This target is a cupin domain annotated as (S)-ureidoglycine aminohydrolase, from Pseudomonadota; enzymes of that name work in purine breakdown. The sequence may be one domain of a longer protein.

Target sequence: MGVLNLKKLPEIAEDQLEDWGAVPEPIDSEPSLLRGLTLAENEDGSEVGVWTCTPGKWRRKIQDAEMCYFTHGSCTYTDEQGNVTEINAGDMVYFPAMSLGIWEIKEHSRNAYITYKSK

The site is mostly β-strand surface, with loops at its edges. It mixes two characters. Acidic residues E18, E41, E43, E47 and D64 offer negative charge, while W20, P24, L34, M98 and L100 offer greasy surface. K61 and R60 add a smaller positive area.

The binder is a 71-residue helical minibinder, and helix 2 supplies most of its contacts.

Starting sequence: ESERERLERALRREQRRLRRLIEEFREVEAAAENEEESIEDEFRVEILFKLERKMKRSIRIIARLLAALAQ

Co-folded model of the target and the binder:
């Protein structure tokens, strides 16, 4: 597998992203919806791609370490200890493996991500 | 090597990956049925969600490879 290129990430139309369905653990009665595109999935389980999420609150349990760079949107992540991380377009955020918390997606949001197994 | 041979190799690789994903899915389900309690129990929903997404992607890749081989 050679070099993979996803051009103009902020400009990719939503219908070019795959339907990933409703978030797995929604809090709101109208669940947030995910769309995404896997650019690469490696044999060690690491994954690189894009995901988008519609407004809503949902519980997110992040087993693998994950870095996200947000190109669009506004959201917060509140951990189990009540620490709130505010995330806006242009921000990079890192989630250690085994992070537990709640996303609140305030605006339709888009990011580039990498996940990897830490041990 | 020919393009057909490359496509056939890619198909076999992807079929093996899909089989492994299905096995992983079943292993996660079996752990719940055995009432094992661990940090992985807390993450079961997320793990199954990811595995289902990966299986769907693998199925689409296989379908594209089969279509390419049929031309």
């Amino acid at each position: 597998m050679g070099v993979l290129n996803l051009k103009k990430l902020p400009e990719i139309a939503e219908d070019q992203l795959e339907d990933w369905g409703a978030v797995p653990e929604p809090i709101d009665s109208e669940p947030s919806l995910l769309r995404g595109l896997t650019l690469a999935e490696n044999e060690d389980g690491s994954e690189v791609g894009v995901w988008t999420c519609t407004p809503g609150k949902w519980r997110r349990k992040i087993q693998d370490a994950e870095m996200c760079y947000f190109t669009h949107g506004s959201c917060t992540y509140t951990d189990e200890q009540g620490n709130v991380t505010e995330i806006n377009a242009g921000d990079m955020v890192y989630f250690p493996a085994m992070s537990l918390g709640i996303w609140e997606i305030k605006e339709h949001s888009r990011n580039a991500y990498i996940t990897y197994k830490s041990k | 090597e020919s393009e057909r041979e490359r496509l056939e190799r890619a198909l076999r690789r992807e079929q093996r990956r899909l089989r492994r994903l299905i096995e992983e899915f079943r292993e996660v389900e079996a752990a719940a049925e055995n009432e094992e309690e661990s940090i992985e129990d807390e993450f079961r929903v997320e793990i199954l969600f990811k595995l289902e997404r990966k299986m769907k992607r693998s199925i689409r890749i296989i379908a594209r490879l089969l279509a390419a081989l049929a031309q």

This sequence is the first baseline. Each mutant is compared with the current baseline and replaces it only if it is predicted to bind better. Structures and binding outcomes alike are computed, not measured, so whether any of these designs really binds is unknown.

Trial 1: positions 49 and 54

Is the F49L, K54T mutant worth pursuing for binding?

Prediction: No, it binds much worse, and the baseline stays. In the baseline, binder F49 packs against target P24 and L34, while K54 pairs with target E41. The mutant's model is too uncertain to show what replaces these contacts. Threonine has no charge to offer E41, which may contribute, but the two mutations can't be separated.

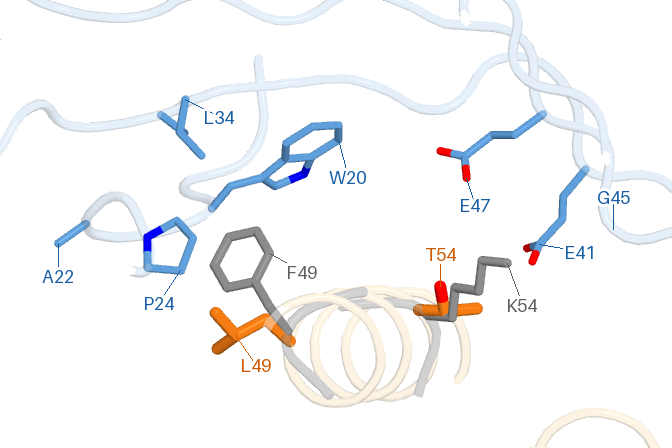
Binder mutations F49L and K54T, with the old side chains gray, the new ones orange, and target residues including P24, L34 and E41 blue. Dashes in these pictures mark polar contacts in a single prediction; the description keeps to bonds found in a majority of the models.

Trial 2: positions 45 and 54

Does V45Y with K54I make this binder stickier to the target?

Prediction: No, it is less sticky, so the baseline is unchanged. Y45 still touches target E25 but loses V45's contact with P24. I54 still rests against target E41 but loses the salt bridge. F49 gains contact with W20, evidently not enough to compensate. A likely factor is that isoleucine is neutral and cannot answer E41's charge.

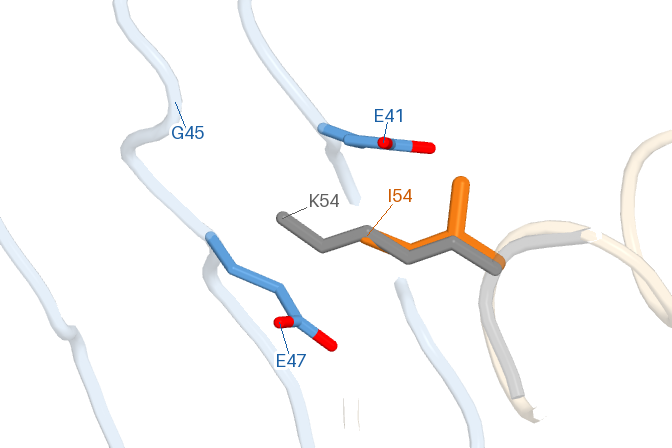
Binder mutation K54I beside target residues E41, G45 and E47.

Trial 3: positions 46 and 54

What's the binding verdict on E46F plus K54R?

Prediction: Indifferent; there is no real change, and the baseline is kept. Binder E46 starts in a salt bridge with target R60. F46 gives that up and instead packs across P24, E25, W58, R60 and K61. R54 keeps K54's pairing with E41 and adds a salt bridge to E47 and an H-bond to the backbone of G45. F49 also gains W20, while V45 loses E25. Perhaps the new contacts merely offset the lost ones.

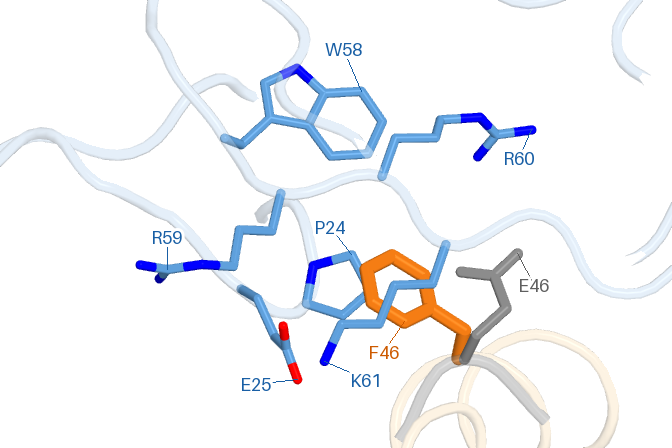
Binder mutation E46F among target residues P24, E25, W58, R60 and K61.

Trial 4: positions 43 and 53

Would the F43W, R53T mutant bind the target better or worse than the baseline?

Prediction: Worse than the baseline, which therefore stands. W43 touches the same target residues as F43: K61, I62, Q63, M98 and L100. The visible loss is at 53, where arginine packs on W20, H-bonds to T38 and pairs with E47; T53 keeps only W20. Losing a positive charge beside E47 plausibly hurts, though the tryptophan isn't cleared of blame.

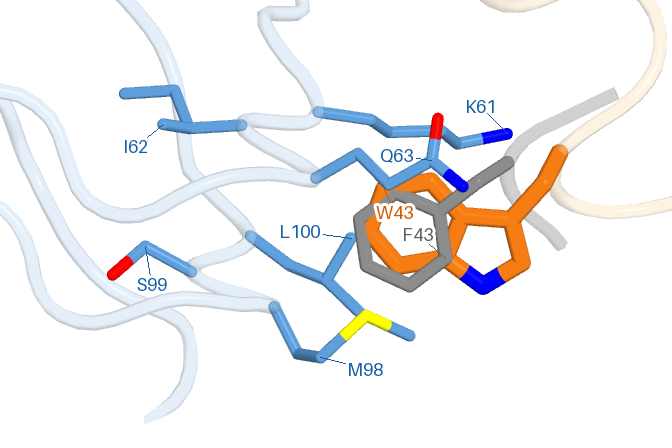
Binder mutation F43W against target residues K61, I62, Q63, M98 and L100.

Trial 5: positions 43 and 60

True or false: F43L together with R60N makes the binder a weaker binder of the target?

Prediction: True, it becomes weaker, and the baseline holds. L43 keeps contact with target K61, Q63 and M98 but loses I62 and L100. At the other position, R60 packs on and pairs with target E18, whereas N60 makes only slight contact. Leucine is smaller than phenylalanine and asparagine is neutral, so both mutations may cost something.

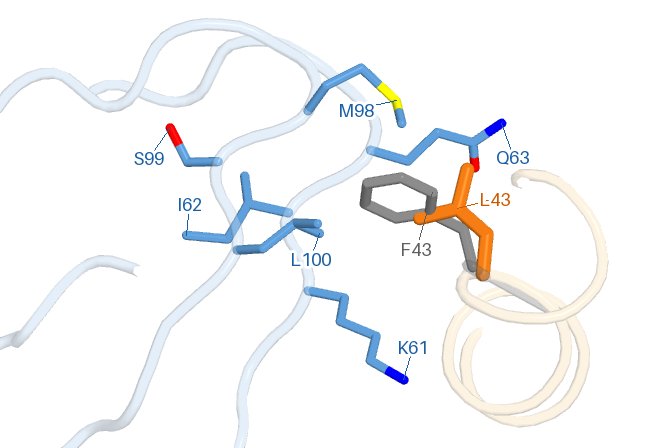
Binder mutation F43L near target residues K61, I62, Q63, M98 and L100.

Trial 6: positions 13, 53, 54 and 60

Does the binder bind the target better with R13E, R53M, K54R and R60Q?

Prediction: No, it binds worse; the baseline carries on. R13, on helix 1, has only slight contact with target E43, and E13 has none that lasts. M53 keeps W20 but loses T38 and E47, and Q60 loses the salt bridge with E18. R54 again gains E47 and the G45 backbone. The likely problem is the net loss of positive charge facing an acidic surface, though no single mutation can be blamed.

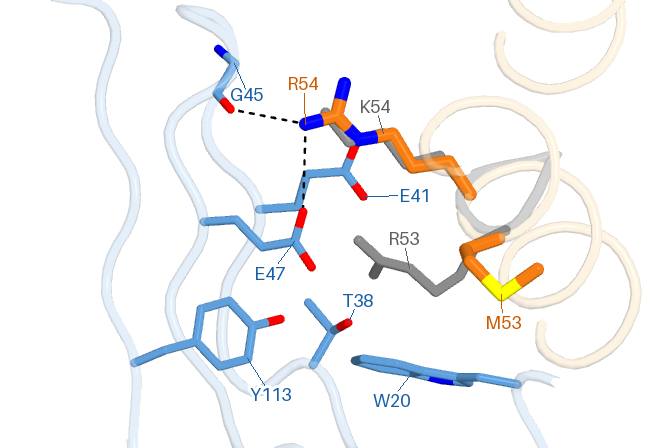
Binder mutations R53M and K54R near target residues W20, T38, E41, G45 and E47.

Trial 7: positions 42 and 45

Is the E42M, V45E mutant worth pursuing for binding?

Prediction: Not for binding; it's unchanged, and so is the baseline. M42 keeps its own backbone's H-bond to target K61 and its packing on L100, but loses E42's salt bridge with K61. E45 gives up P24 and sits near E25, a like charge. Meanwhile F49 gains W20 and K54 gains a salt bridge with E47. These gains may balance the losses.

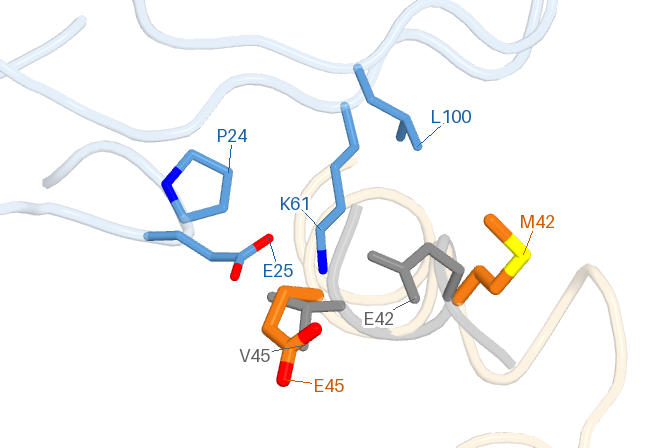
Binder mutations E42M and V45E facing target residues P24, E25, K61 and L100.

Trial 8: positions 40 and 49

Does E40H with F49I make this binder stickier to the target?

Prediction: No, it is far less sticky, and the baseline remains. E40 has no lasting target contact to lose, while F49 packs on target P24 and L34. The mutant's interface can't be modelled reliably, so its contacts offer no explanation. One possibility is that isoleucine, lacking an aromatic ring, fills this greasy spot less well.

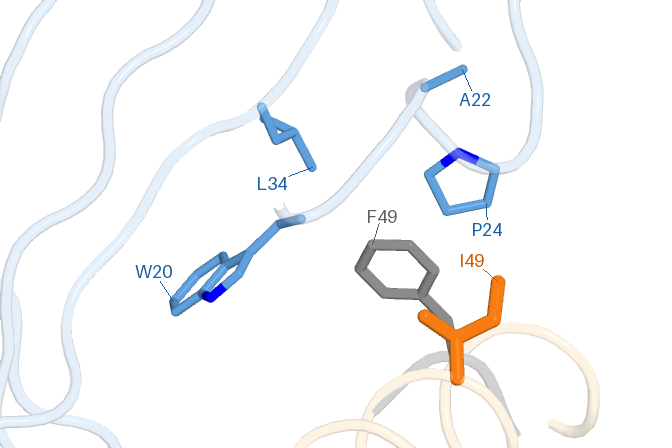
Binder mutation F49I near target residues W20, A22, P24 and L34.

Trial 9: positions 39, 43, 46 and 66

What's the binding verdict on I39E, F43Y, E46Q and L66R?

Prediction: Favorable: stronger binding. This mutant becomes the new baseline. Y43 keeps all of F43's packing and adds an H-bond to the backbone of target M98. Q46 swaps E46's salt bridge with R60 for packing on P24, R60 and K61, plus H-bonds to E25 and to the backbones of R59 and K61. K54 also reaches the G45 backbone.

There are costs: E39 loses I39's contact with M98, E42 loses its backbone H-bond to K61, and V45 loses P24. Position 66 touches nothing before or after. The added polar contacts probably help, but the four mutations are not separated.

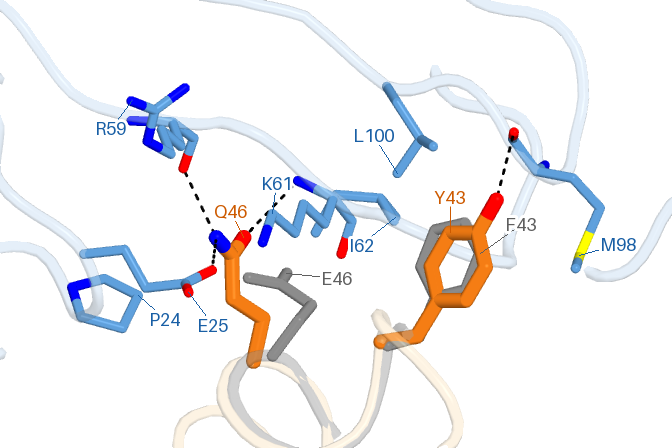
Binder mutations F43Y and E46Q with target residues P24, E25, R59, K61 and M98.

Trial 10: positions 43, 49, 50 and 53

Would the Y43F, F49Y, K50R, R53H mutant bind the target better or worse than the baseline?

Prediction: Much worse than the baseline, which is retained. F43 keeps the packing but loses the H-bond to M98's backbone. H53 gains one to W20's backbone but loses the salt bridge with E47. Y49 keeps P24 and L34 and adds H-bonds to the backbones of W20 and A22, while R50 keeps D64 and adds E47. With so many contacts kept or gained, the contacts don't explain so large a drop.

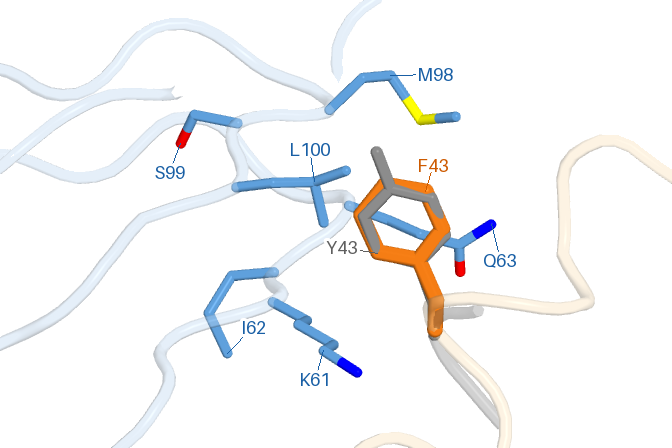
Binder mutation Y43F beside target residues K61, I62, Q63, M98 and L100.

Trial 11: positions 43, 47, 53 and 54

True or false: Y43F, I47V, R53M and K54E make the binder a weaker binder of the target?

Prediction: True, it becomes much weaker, and the baseline survives. At stake are Y43's packing and H-bond at M98, I47's contact with Q63, R53's salt bridge with E47 and K54's with E41. No dependable model shows what the mutant does instead. K54E does put a negative charge where the target is already negative, a plausible source of repulsion.

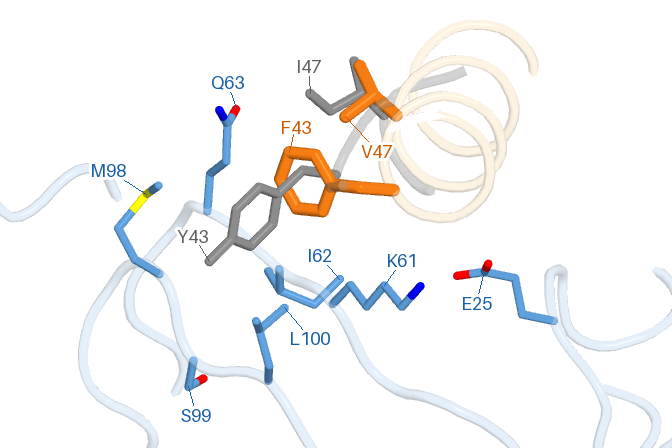
Binder mutations Y43F and I47V laid onto the earlier design's pose, near target residues E25, K61, Q63 and M98.

Trial 12: positions 42 and 53

Does the binder bind the target better with E42F and R53L?

Prediction: No, much worse; the baseline stays put. F42 actually gains contact, packing on target K61 and L100 with a backbone H-bond to K61, where E42 now makes only slight contact. L53 keeps W20 but loses the salt bridge with E47. Nearby, Q46 loses R60 and its H-bonds to the R59 and K61 backbones, though V45 regains P24. Extra greasy contact seemingly doesn't repay the polar losses.

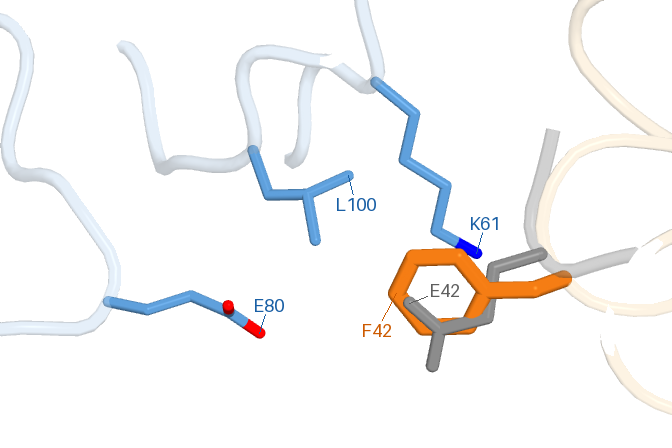
Binder mutation E42F near target residues K61, E80 and L100.

Trial 13: positions 46 and 53

Is the Q46S, R53I mutant worth pursuing for binding?

Prediction: No, it binds worse, leaving the baseline in place. S46 still packs on target K61 and H-bonds to its backbone, but loses P24, E25, R60 and the R59 backbone. I53 keeps W20 and loses E47. K54 drops the G45 backbone, while E42 regains its backbone H-bond to K61. Serine is shorter than glutamine, which fits its narrower reach, but R53I may matter as much.

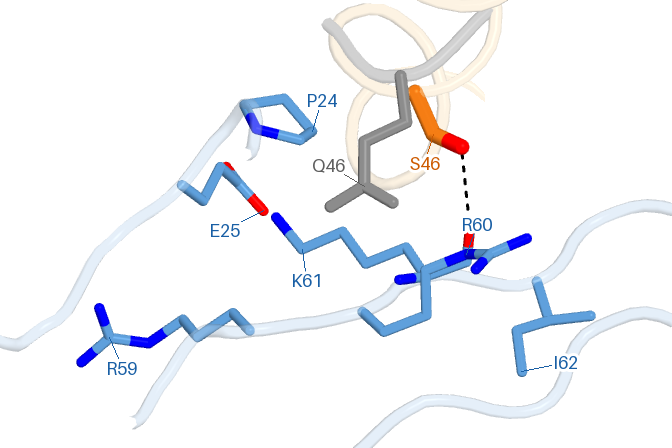
Binder mutation Q46S near target residues P24, E25, R59, R60 and K61.

Trial 14: positions 46, 49, 50 and 60

Does Q46S, F49L, K50L and R60L make this binder stickier to the target?

Prediction: No, far less sticky, so the baseline persists. The mutations put at risk Q46's H-bonds, F49's packing on P24 and L34, and the salt bridges from K50 to D64 and R60 to E18. The mutant's placement is too unclear to read new contacts. Two positive charges facing acidic residues become neutral leucines, a likely part of the loss.

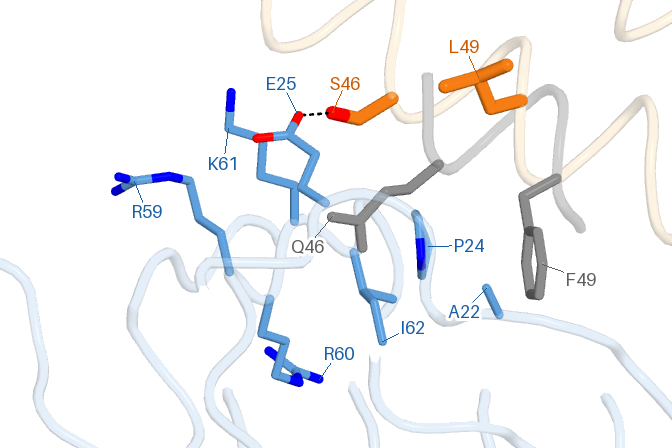
Binder mutations Q46S and F49L near target residues A22, P24, E25, R59 and K61.

Trial 15: positions 21 and 54

What's the binding verdict on L21K plus K54R?

Prediction: Favorable: stronger binding, and this mutant takes over as the baseline. L21, on helix 1, has no lasting target contact; K21 forms a salt bridge with E41. R54 still packs on E41 and H-bonds to G45's backbone, but its salt bridge moves from E41 to E47. R17 also gains a salt bridge with E43, and E42 gains one with K61. Better charge matching is the probable reason, with credit shared between the mutations.

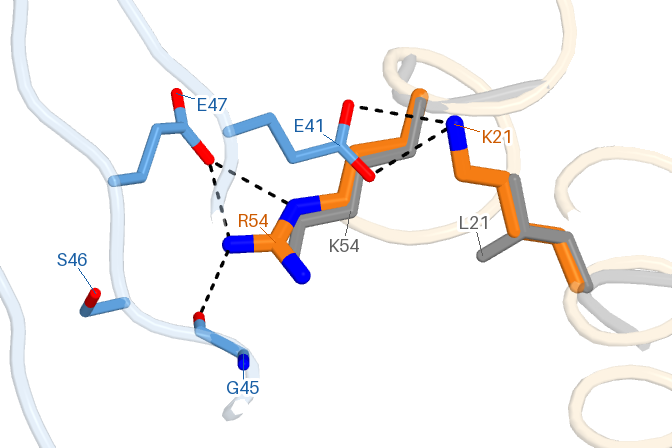
Binder mutations L21K and K54R near target residues E41, G45 and E47.

Trial 16: positions 17, 21, 42 and 53

Would the R17V, K21H, E42R, R53L mutant bind the target better or worse than the baseline?

Prediction: Much worse than the baseline, which is not replaced. V17 loses R17's links to target E41 and E43. H21 keeps only an H-bond to E41. R42 finds a salt bridge with E80 but loses its pairing with K61, and L53 loses T38 and E47. R54 regains E41, yet R20 loses E43 and Q46 loses P24 and the K61 backbone. The broad loss of charge pairing probably outweighs the gains.

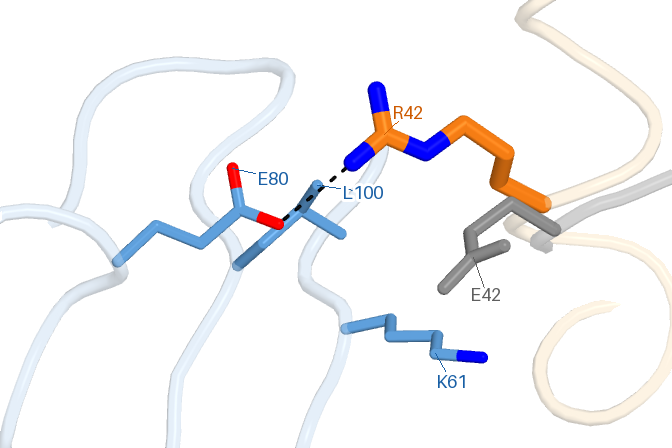
Binder mutation E42R near target residues K61, E80 and L100.

The best design overall is the L21K, K54R mutant, built on I39E, F43Y, E46Q and L66R. It is predicted to bind far better than the starting design.

Final sequence: ESERERLERALRREQRRLRRKIEEFREVEAAAENEEESEEDEYRVQILFKLERRMKRSIRIIARLRAALAQ

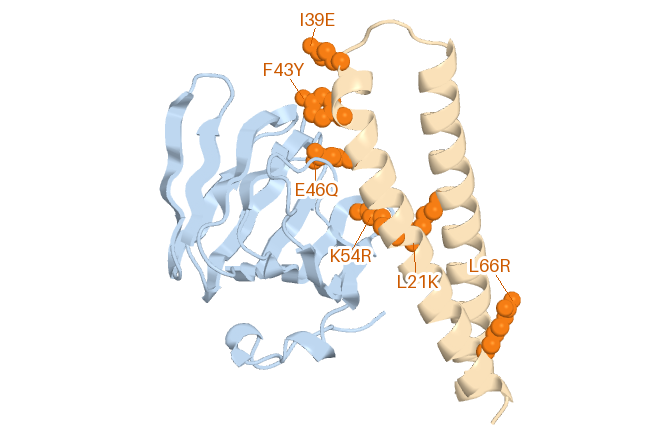
The whole final complex, with the target pale blue, the binder pale orange, and the side chains that differ from the start shown as orange spheres.

What this target wants from a binder

The predictions favor positive side chains facing the acidic patch. In the final model, R17, R20, K21, R53, R54, R57 and R60 meet E18, E41, E43 and E47, while K50 meets D64. Every mutant that replaces R53 or R60 is predicted to be weaker, though always alongside other mutations. At 54, arginine appears in better, neutral and worse mutants, so it looks compatible rather than sufficient; threonine, isoleucine and glutamate appear only in weaker ones.

Position 43 favors a large aromatic over the greasy surface near M98 and L100. Tyrosine adds a polar link and sits in the best design, but its separate value is untested. Position 49 is best left as phenylalanine: leucine, isoleucine and tyrosine all occur in much weaker mutants, again in company.

At 46, glutamine's mix of packing and H-bonds looks useful, phenylalanine seems tolerated, and serine appears only in weaker mutants. At 42, glutamate suits K61; methionine is tolerated, while phenylalanine and arginine accompany large losses.

Above all, avoid trading charge pairs with the acidic patch for neutral or negative side chains, and don't assume that more contacts mean stronger predicted binding.